Antibody Fv designs against a Rhodobacterales DUF465 domain-containing protein

The target was a DUF465 domain-containing protein from Rhodobacterales: MWRTLPMAEMMHEIADDFPEFADKLTTMREADTGFAEKLAEYDLLNKKVIEAETREKPTHHFREEALKKKRALLKDEIYTVLSA

The starting Fv, numbered sequentially along each chain, was: VH: QVQLVQSGAEVKKPGSSVKVSCKASGYFSDIDYYSWVRQAPGQGLEWMGTIIPMLGTANYAQKFQGRVTITADKSTSTAYMELSSLRSEDTAVYYCARANFDYSSDAAFDYWGQGTTVTVSS VL: QSVLTQPPSASGTPGQRVTISCSGSSSNFGDSDFNWYQQLPGTAPKLLIYDNNKRPRGVPDRFSGSKSGTSASLAISGLQSEDEADYYCAAEDNSSDTVVFGGGIKLTVL

Computed backbone of the complex, before any changes:
């Protein structure tokens, strides 16, 4: 019995936050290298935040706040690109 | 290349303050950790505090709480450390150091400034 | 207040393998990753190992790190005369949100 189900439910990709842009996300990830890099950075930050929130990898509050703020700013940048 | 360049050596009287600068040239990320670490003559490394420029707030070692202020100016890519109420035991080399946010630890300093010697003498 | 303990010195001869230790309490460091620094005389510290066992670009693979509980080790294989330096461990104290350095260990190459 594999133990991936709880982690999979906690981990979600940015596409889950922008369902109305799912097709555009896919298209731009393949067509625009800079945008693909931005999405990859978001995914890394999101993973680190979830690890901190679930205590899988302990981090102090200073680092956790920084990761959350950077994730929020990057999400806003991605939305700006998608809604243009 | 990334380079951390610190201000020059200082000689100070007891009871005064010192402010050391650390300019990041080349690549700079405001999510990275910028720390101050000092080393008294013949002694070990001692962490003083860390700032994340994006947040603008700093975290300090208990020993220095109330005497140290760490700030960052994002427009000039410069971090500052100010230590007040100086004593002779504050004589040390003061380093700034950067930890990349991609590492798991805030204590993985992959770039260091050249150090700033602060001498406190009466 | 929390402490990372290192022996004050170690020695070895060229070509040998040496191991340098670092330890702390489980309440402060049990979940911490350990980092290692080399400091040559008159210079700034240099990162050798991060996140317990990873090497930054440019650090030779004869430097390796490991962790067991709250004890960390730096191993140097093929010891060279230029490895004579001070070595520091560092980790986060997760109970106080601070960074702690070990007291340092002077490695002499005989």
């Amino acid at each position: 019995m594999w133990r991936t189900l709880p982690m999979a439910e906690m981990m979600h990709e940015i596409a889950d936050d922008f369902p109305e842009f799912a097709d555009k996300l896919t298209t731009m990830r393949e067509a625009d290298t800079g945008f693909a890099e931005k999405l990859a950075e978001y995914d890394l930050l999101n993973k680190k935040v979830i690890e901190a929130e679930t205590r899988e990898k302990p981090t102090h509050h200073f680092r956790e706040e920084a990761l959350k703020k950077k994730r929020a700013l990057l999400k806003d940048e991605i939305y700006t690109v998608l809604s243009a | 290349q990334v380079q951390l360049v610190q201000s020059g050596a200082e000689v100070k009287k007891p009871g005064s303050s010192v402010k050391v600068s650390c300019k990041a040239s080349g690549y700079f990320s405001d999510i990275d950790y910028y720390s101050w670490v000092r080393q008294a003559p013949g002694q070990g490394l001692e962490w003083m505090g860390t700032i994340i420029p994006m947040l603008g707030t700093a975290n300090y070692a208990q020993k220095f709480q109330g005497r140290v202020t760490i700030t960052a100016d994002k427009s000039t890519s410069t971090a500052y450390m100010e230590l007040s109420s100086l004593r002779s035991e504050d004589t040390a080399v003061y380093y700034c150091a950067r930890a990349n946010f991609d590492y798991s630890s805030d204590a993985a300093f992959d770039y260091w400034g050249q150090g700033t010697t602060v001498t406190v003498s009466s | 207040q929390s402490v990372l303990t290192q022996p004050p010195s170690a020695s070895g001869t060229p070509g040998q393998r040496v191991t340098i230790s670092c330890s702390g309490s489980s309440s402060n460091f049990g979940d911490s990753d350990f980092n290692w620094y080399q400091q040559l005389p008159g210079t700034a510290p240099k990162l050798l190992i991060y996140d317990n066992n990873k090497r930054p670009r440019g650090v030779p693979d004869r430097f390796s790190g490991s962790k067991s509980g709250t004890s960390a080790s730096l191993a140097i294989s093929g010891l060279q005369s230029e490895d004579e330096a001070d070595y520091y461990c560092a980790a986060e104290d997760n109970s106080s949100d601070t960074v702690v350095f070990g007291g340092g260990i002077k490695l002499t190459v005989l």

All structures and binding outcomes here were computed predictions, and none was measured in an assay.

The heavy N59L design's predicted affinity for the target stayed about level with that of the start, which served as the baseline. Neither asparagine nor leucine at this CDR-H2 position gave a reliable pose, so there were no contacts to interpret.

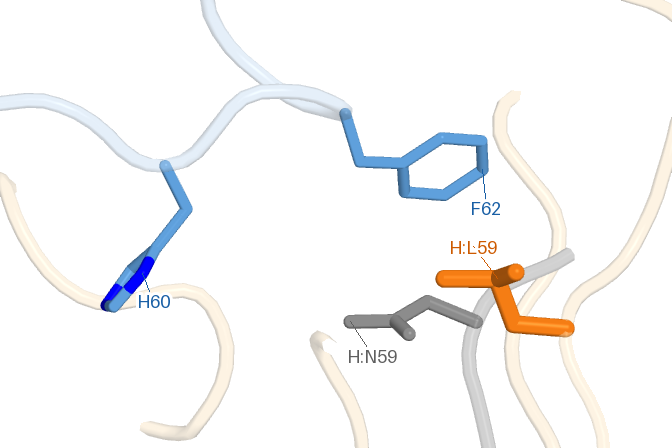
Heavy N59L near target H60 and F62, with the old side chain in gray, the new one in orange and target residues in blue. Throughout, dashed lines are the polar contacts of just the one model drawn; a bond that most other predictions lack is treated as absent in the text.

Heavy Y33F was neutral for predicted binding. It removed a hydroxyl from CDR-H1 while keeping the aromatic ring, and the Fv's placement on the target remained uncertain.

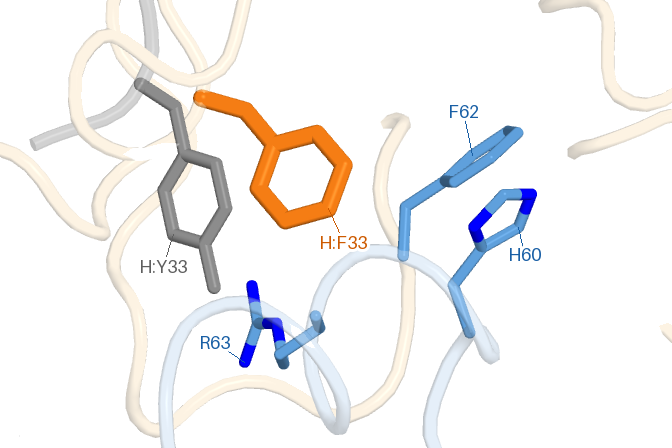
Heavy Y33F with target H60, F62 and R63.

The next design carried heavy T57N, and modelled binding was essentially unchanged. Exchanging one small polar side chain for another in CDR-H2 left the complex unresolved.

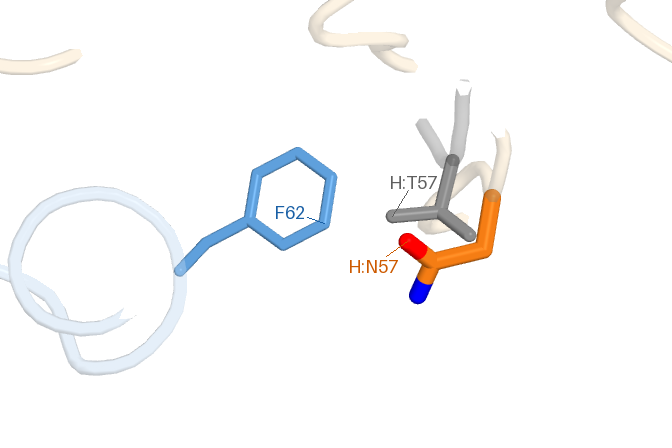
Heavy T57N with target F62.

With light D31V, affinity was estimated to be close to the baseline's. A hydrophobic branch replaced a negative charge in CDR-L1, but neither version could be placed with confidence.

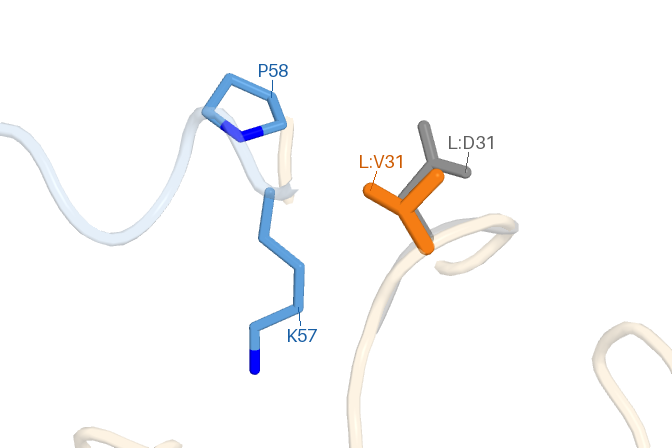
Light D31V with target K57 and P58, the old binder overlaid on the new pose.

Heavy Y33A gave a predicted interface that was likely better than the baseline's. The Fv now had a defined pose, although the alanine made no consistent contact with the target. Since phenylalanine had not helped here, the ring may have obstructed the approach or crowded neighboring loops. This design became the baseline.

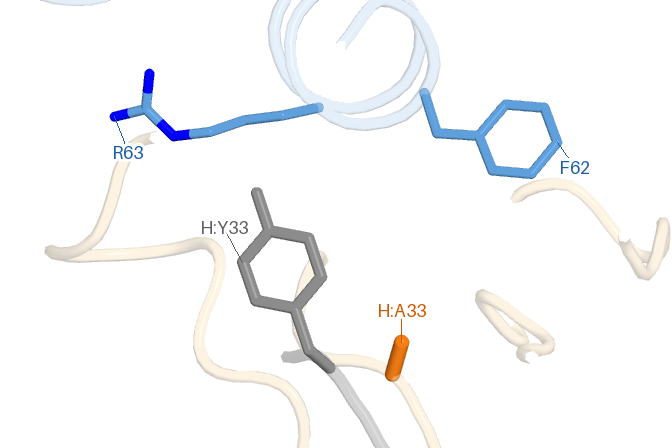
Heavy Y33A with target F62 and R63.

The heavy D30S design's computed affinity was maintained. The CDR-H1 aspartate had rested against target K70, whereas serine found no lasting partner, and heavy F101 also lost contact with target H60. Those contacts apparently mattered little in this pose, and the aspartate stayed.

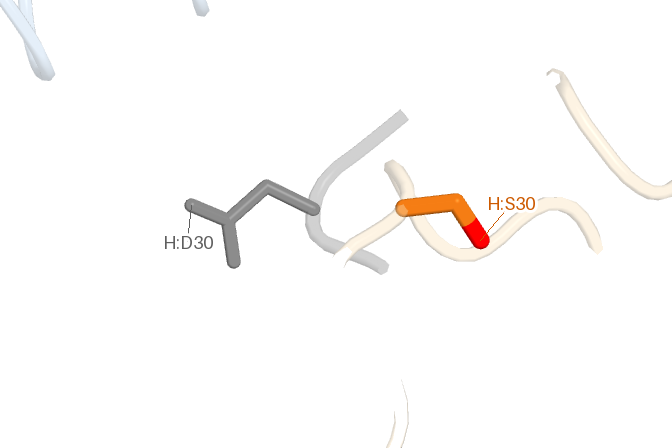
Heavy D30S, with the old binder overlaid on the new pose.

Heavy F101W was strongly favorable for predicted binding. In CDR-H3, phenylalanine had lain against target H60, F62 and R63, with a backbone hydrogen bond to R63. The pose shifted, and tryptophan instead met the helical target residues E41, L44, L45, K48 and L67. Its larger ring plausibly suited this patch of leucines and the aliphatic stems of the charged residues.

In the new pose, heavy D30 formed a salt bridge with target K70, heavy I31 made a backbone hydrogen bond to target R63, and heavy I52 pressed against that same arginine. Heavy I31 left target L67, heavy M54 left target A66, and heavy S105 lost a backbone hydrogen bond to target T59. The gain may therefore have reflected the whole rearrangement. Heavy F101W joined heavy Y33A in the baseline.

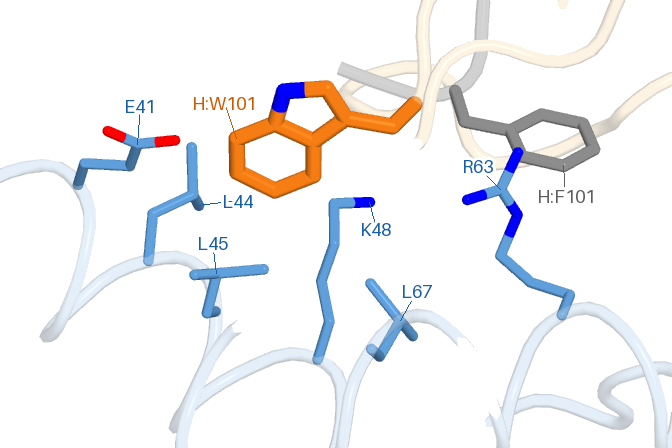
Heavy F101W with target E41, L44, L45, K48, R63 and L67, the old binder overlaid on the new pose.

Heavy I52L was introduced, and predicted binding declined sharply. The CDR-H2 isoleucine had touched target F62, R63 and A66, and leucine no longer reached A66. Although new contacts formed elsewhere, heavy W101 lost target L67, and the backbone hydrogen bonds from heavy I31 to target R63 and light D93 to target H60 disappeared. Both side chains are hydrophobic and equal in size, so the position of the branch probably mattered.

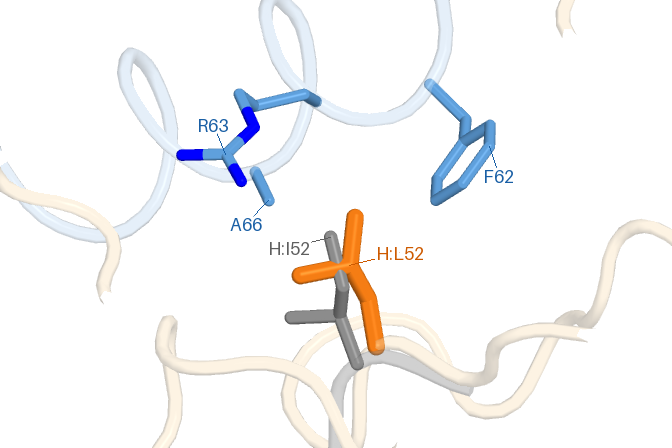
Heavy I52L with target F62, R63 and A66.

The light E92H design's affinity was estimated to be lower than the baseline's. In CDR-L3, histidine kept the glutamate's contact with target H60 and added T59. Heavy D102 gained a salt bridge to target K48, but heavy D106 lost its bridge to target R63, and heavy I31 and light D93 lost their backbone hydrogen bonds. An acid may have been the better neighbor for target H60.

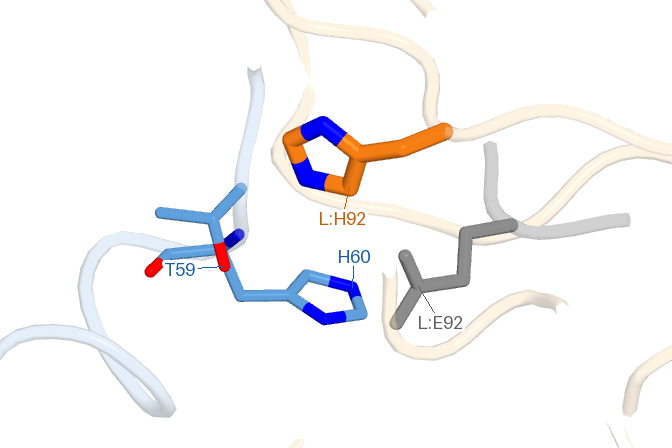
Light E92H with target T59 and H60.

The modelled interface with heavy Y103W was likely on a par with the baseline's. The CDR-H3 tyrosine had made a backbone hydrogen bond to target K48, while tryptophan held no persistent contact, and heavy D102 picked up target L44. The extra ring area seemed to go unused, and the substitution was not kept.

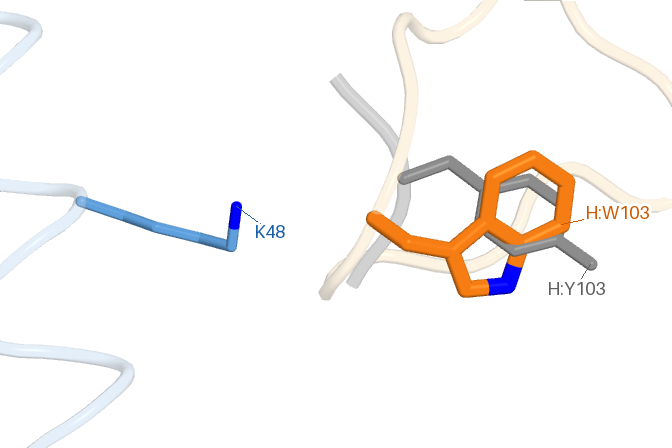
Heavy Y103W with target K48.

The heavy I52P design's predicted affinity fell steeply. Proline retained only target F62, giving up R63 and A66. As with leucine, heavy W101 gained a backbone hydrogen bond to target R63 while heavy I31 and light D93 lost theirs. Both results suggested that isoleucine's shape helped seat the Fv along this helix.

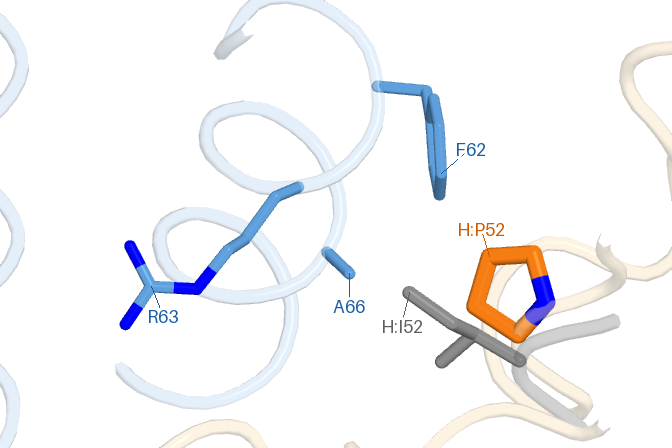
Heavy I52P with target F62, R63 and A66.

Heavy I31R was highly unfavorable for modelled binding. The CDR-H1 isoleucine had nestled against target A66 and K70, besides its backbone hydrogen bond to R63. With arginine, no dependable pose remained. A long, positive side chain probably fitted poorly so near target R63 and K70, though the effects of size and charge could not be separated.

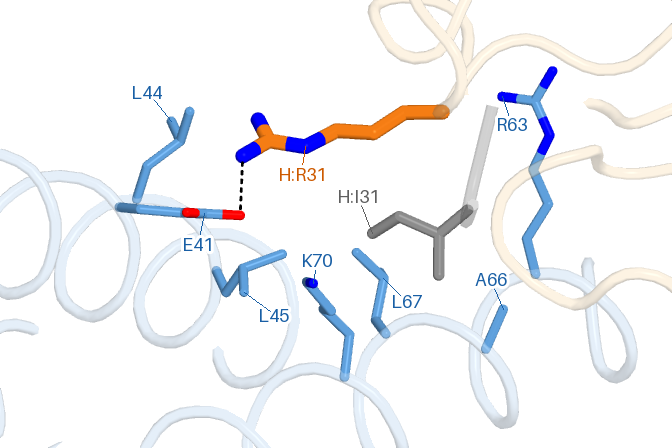
Heavy I31R with target residues including R63, A66, L67 and K70.

Heavy N59V was tried, with no appreciable change in expected binding. Valine lay against target F62 as asparagine had, and light S96 gained a backbone hydrogen bond to target H60. The position appeared to tolerate either a polar or a nonpolar side chain, and the baseline kept asparagine.

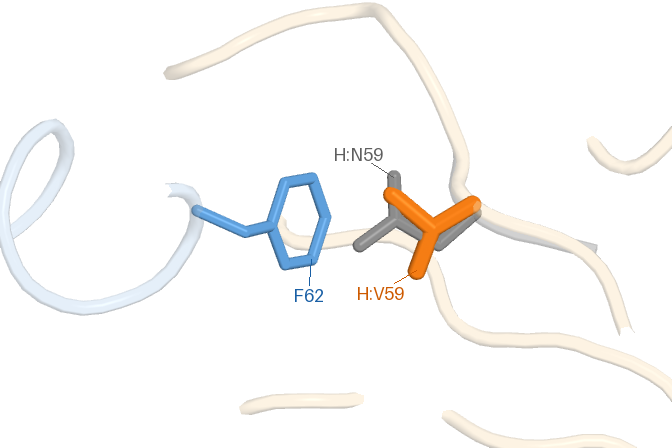
Heavy N59V with target F62.

For heavy D32E, affinity was estimated to be far below the baseline's. Either acid only grazed target R63, so direct contacts did not explain the drop. The pose moved, however: despite some new contacts, heavy I31 lost its hydrogen bond to target R63, heavy I52 left target A66, and heavy N59 left target F62. The extra methylene may have disturbed the shape of CDR-H1.

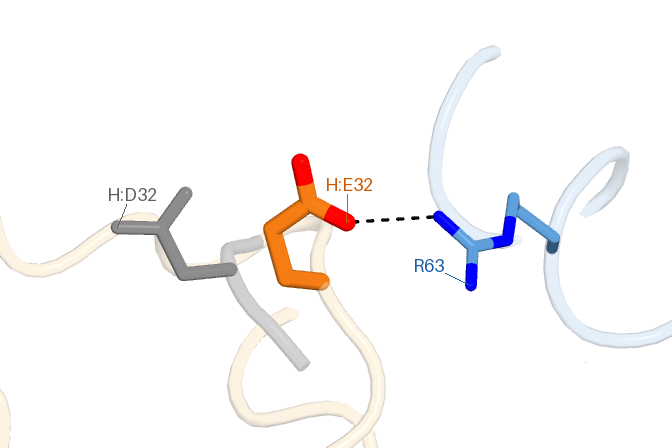
Heavy D32E with target R63.

Heavy Y103G gave a computed interface that likely matched the baseline's. Glycine preserved the backbone hydrogen bond to target K48. Together with the tryptophan result, this implied that the side chain here contributed little. The baseline was unchanged.

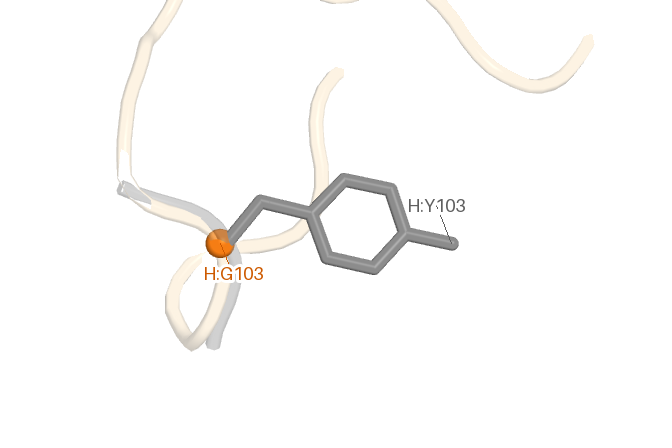
The site of heavy Y103G.

The light E92D design's predicted affinity increased. Glutamate had simply leaned on target H60, whereas aspartate also formed a hydrogen bond to it. Heavy D106 came against the same histidine, and light N94 gained contact with target T59 and a hydrogen bond to the backbone of target P58. Light D93 lost its backbone hydrogen bond to target H60, which suggested that this bond was dispensable. The shorter acid probably placed its carboxylate better and let CDR-L3 settle against the target loop. The substitution was kept.

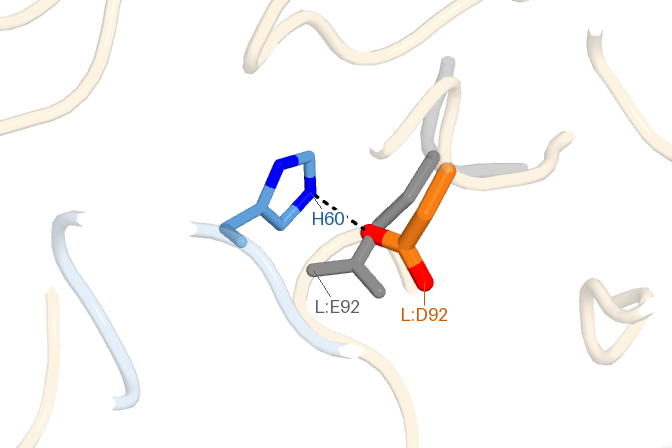
Light E92D with target H60.

The best design was heavy Y33A + heavy F101W + light E92D, which had a confidently modelled interface and was predicted to bind far better than the start: VH: QVQLVQSGAEVKKPGSSVKVSCKASGYFSDIDAYSWVRQAPGQGLEWMGTIIPMLGTANYAQKFQGRVTITADKSTSTAYMELSSLRSEDTAVYYCARANWDYSSDAAFDYWGQGTTVTVSS VL: QSVLTQPPSASGTPGQRVTISCSGSSSNFGDSDFNWYQQLPGTAPKLLIYDNNKRPRGVPDRFSGSKSGTSASLAISGLQSEDEADYYCAADDNSSDTVVFGGGIKLTVL

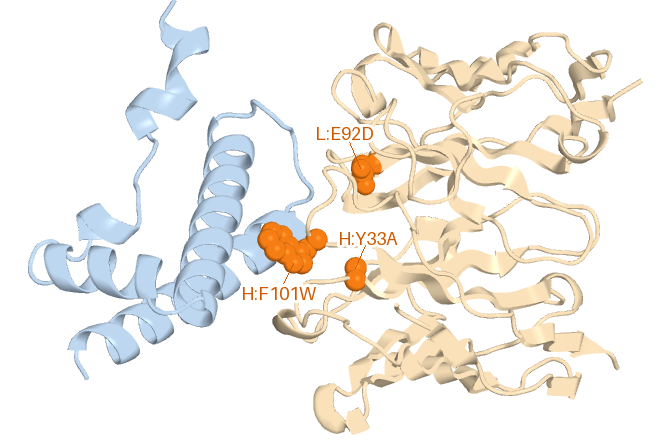
The final complex, with the target in pale blue, the binder in pale orange and the side chains of heavy Y33A + heavy F101W + light E92D as orange spheres.

On the target's helices, the predictions favored tryptophan at heavy 101 against target L44, L45 and L67, and isoleucines at heavy 31 and 52 around target A66. Heavy T50, M54, L55 and N59 completed the cover from target F62 to K70. The backbone hydrogen bond from heavy I31 to target R63 was a useful sign, as it was missing from every design that declined but kept a defined pose.

The favored design also met basic and polar target residues with acids. Heavy D30 paired with target K70, heavy D106 with target R63, and light D97 with target H60 and H61. At light 92, aspartate suited target H60 better than glutamate or histidine did, while light N94 bonded to the backbone of that target loop.

The predictions preferred a small residue to an aromatic one at heavy 33, and were indifferent to the substitutions tried at heavy 59 and 103. They argued against arginine at heavy 31, histidine at light 92 and proline at heavy 52, and against treating heavy I52L or heavy D32E as harmless conservative changes.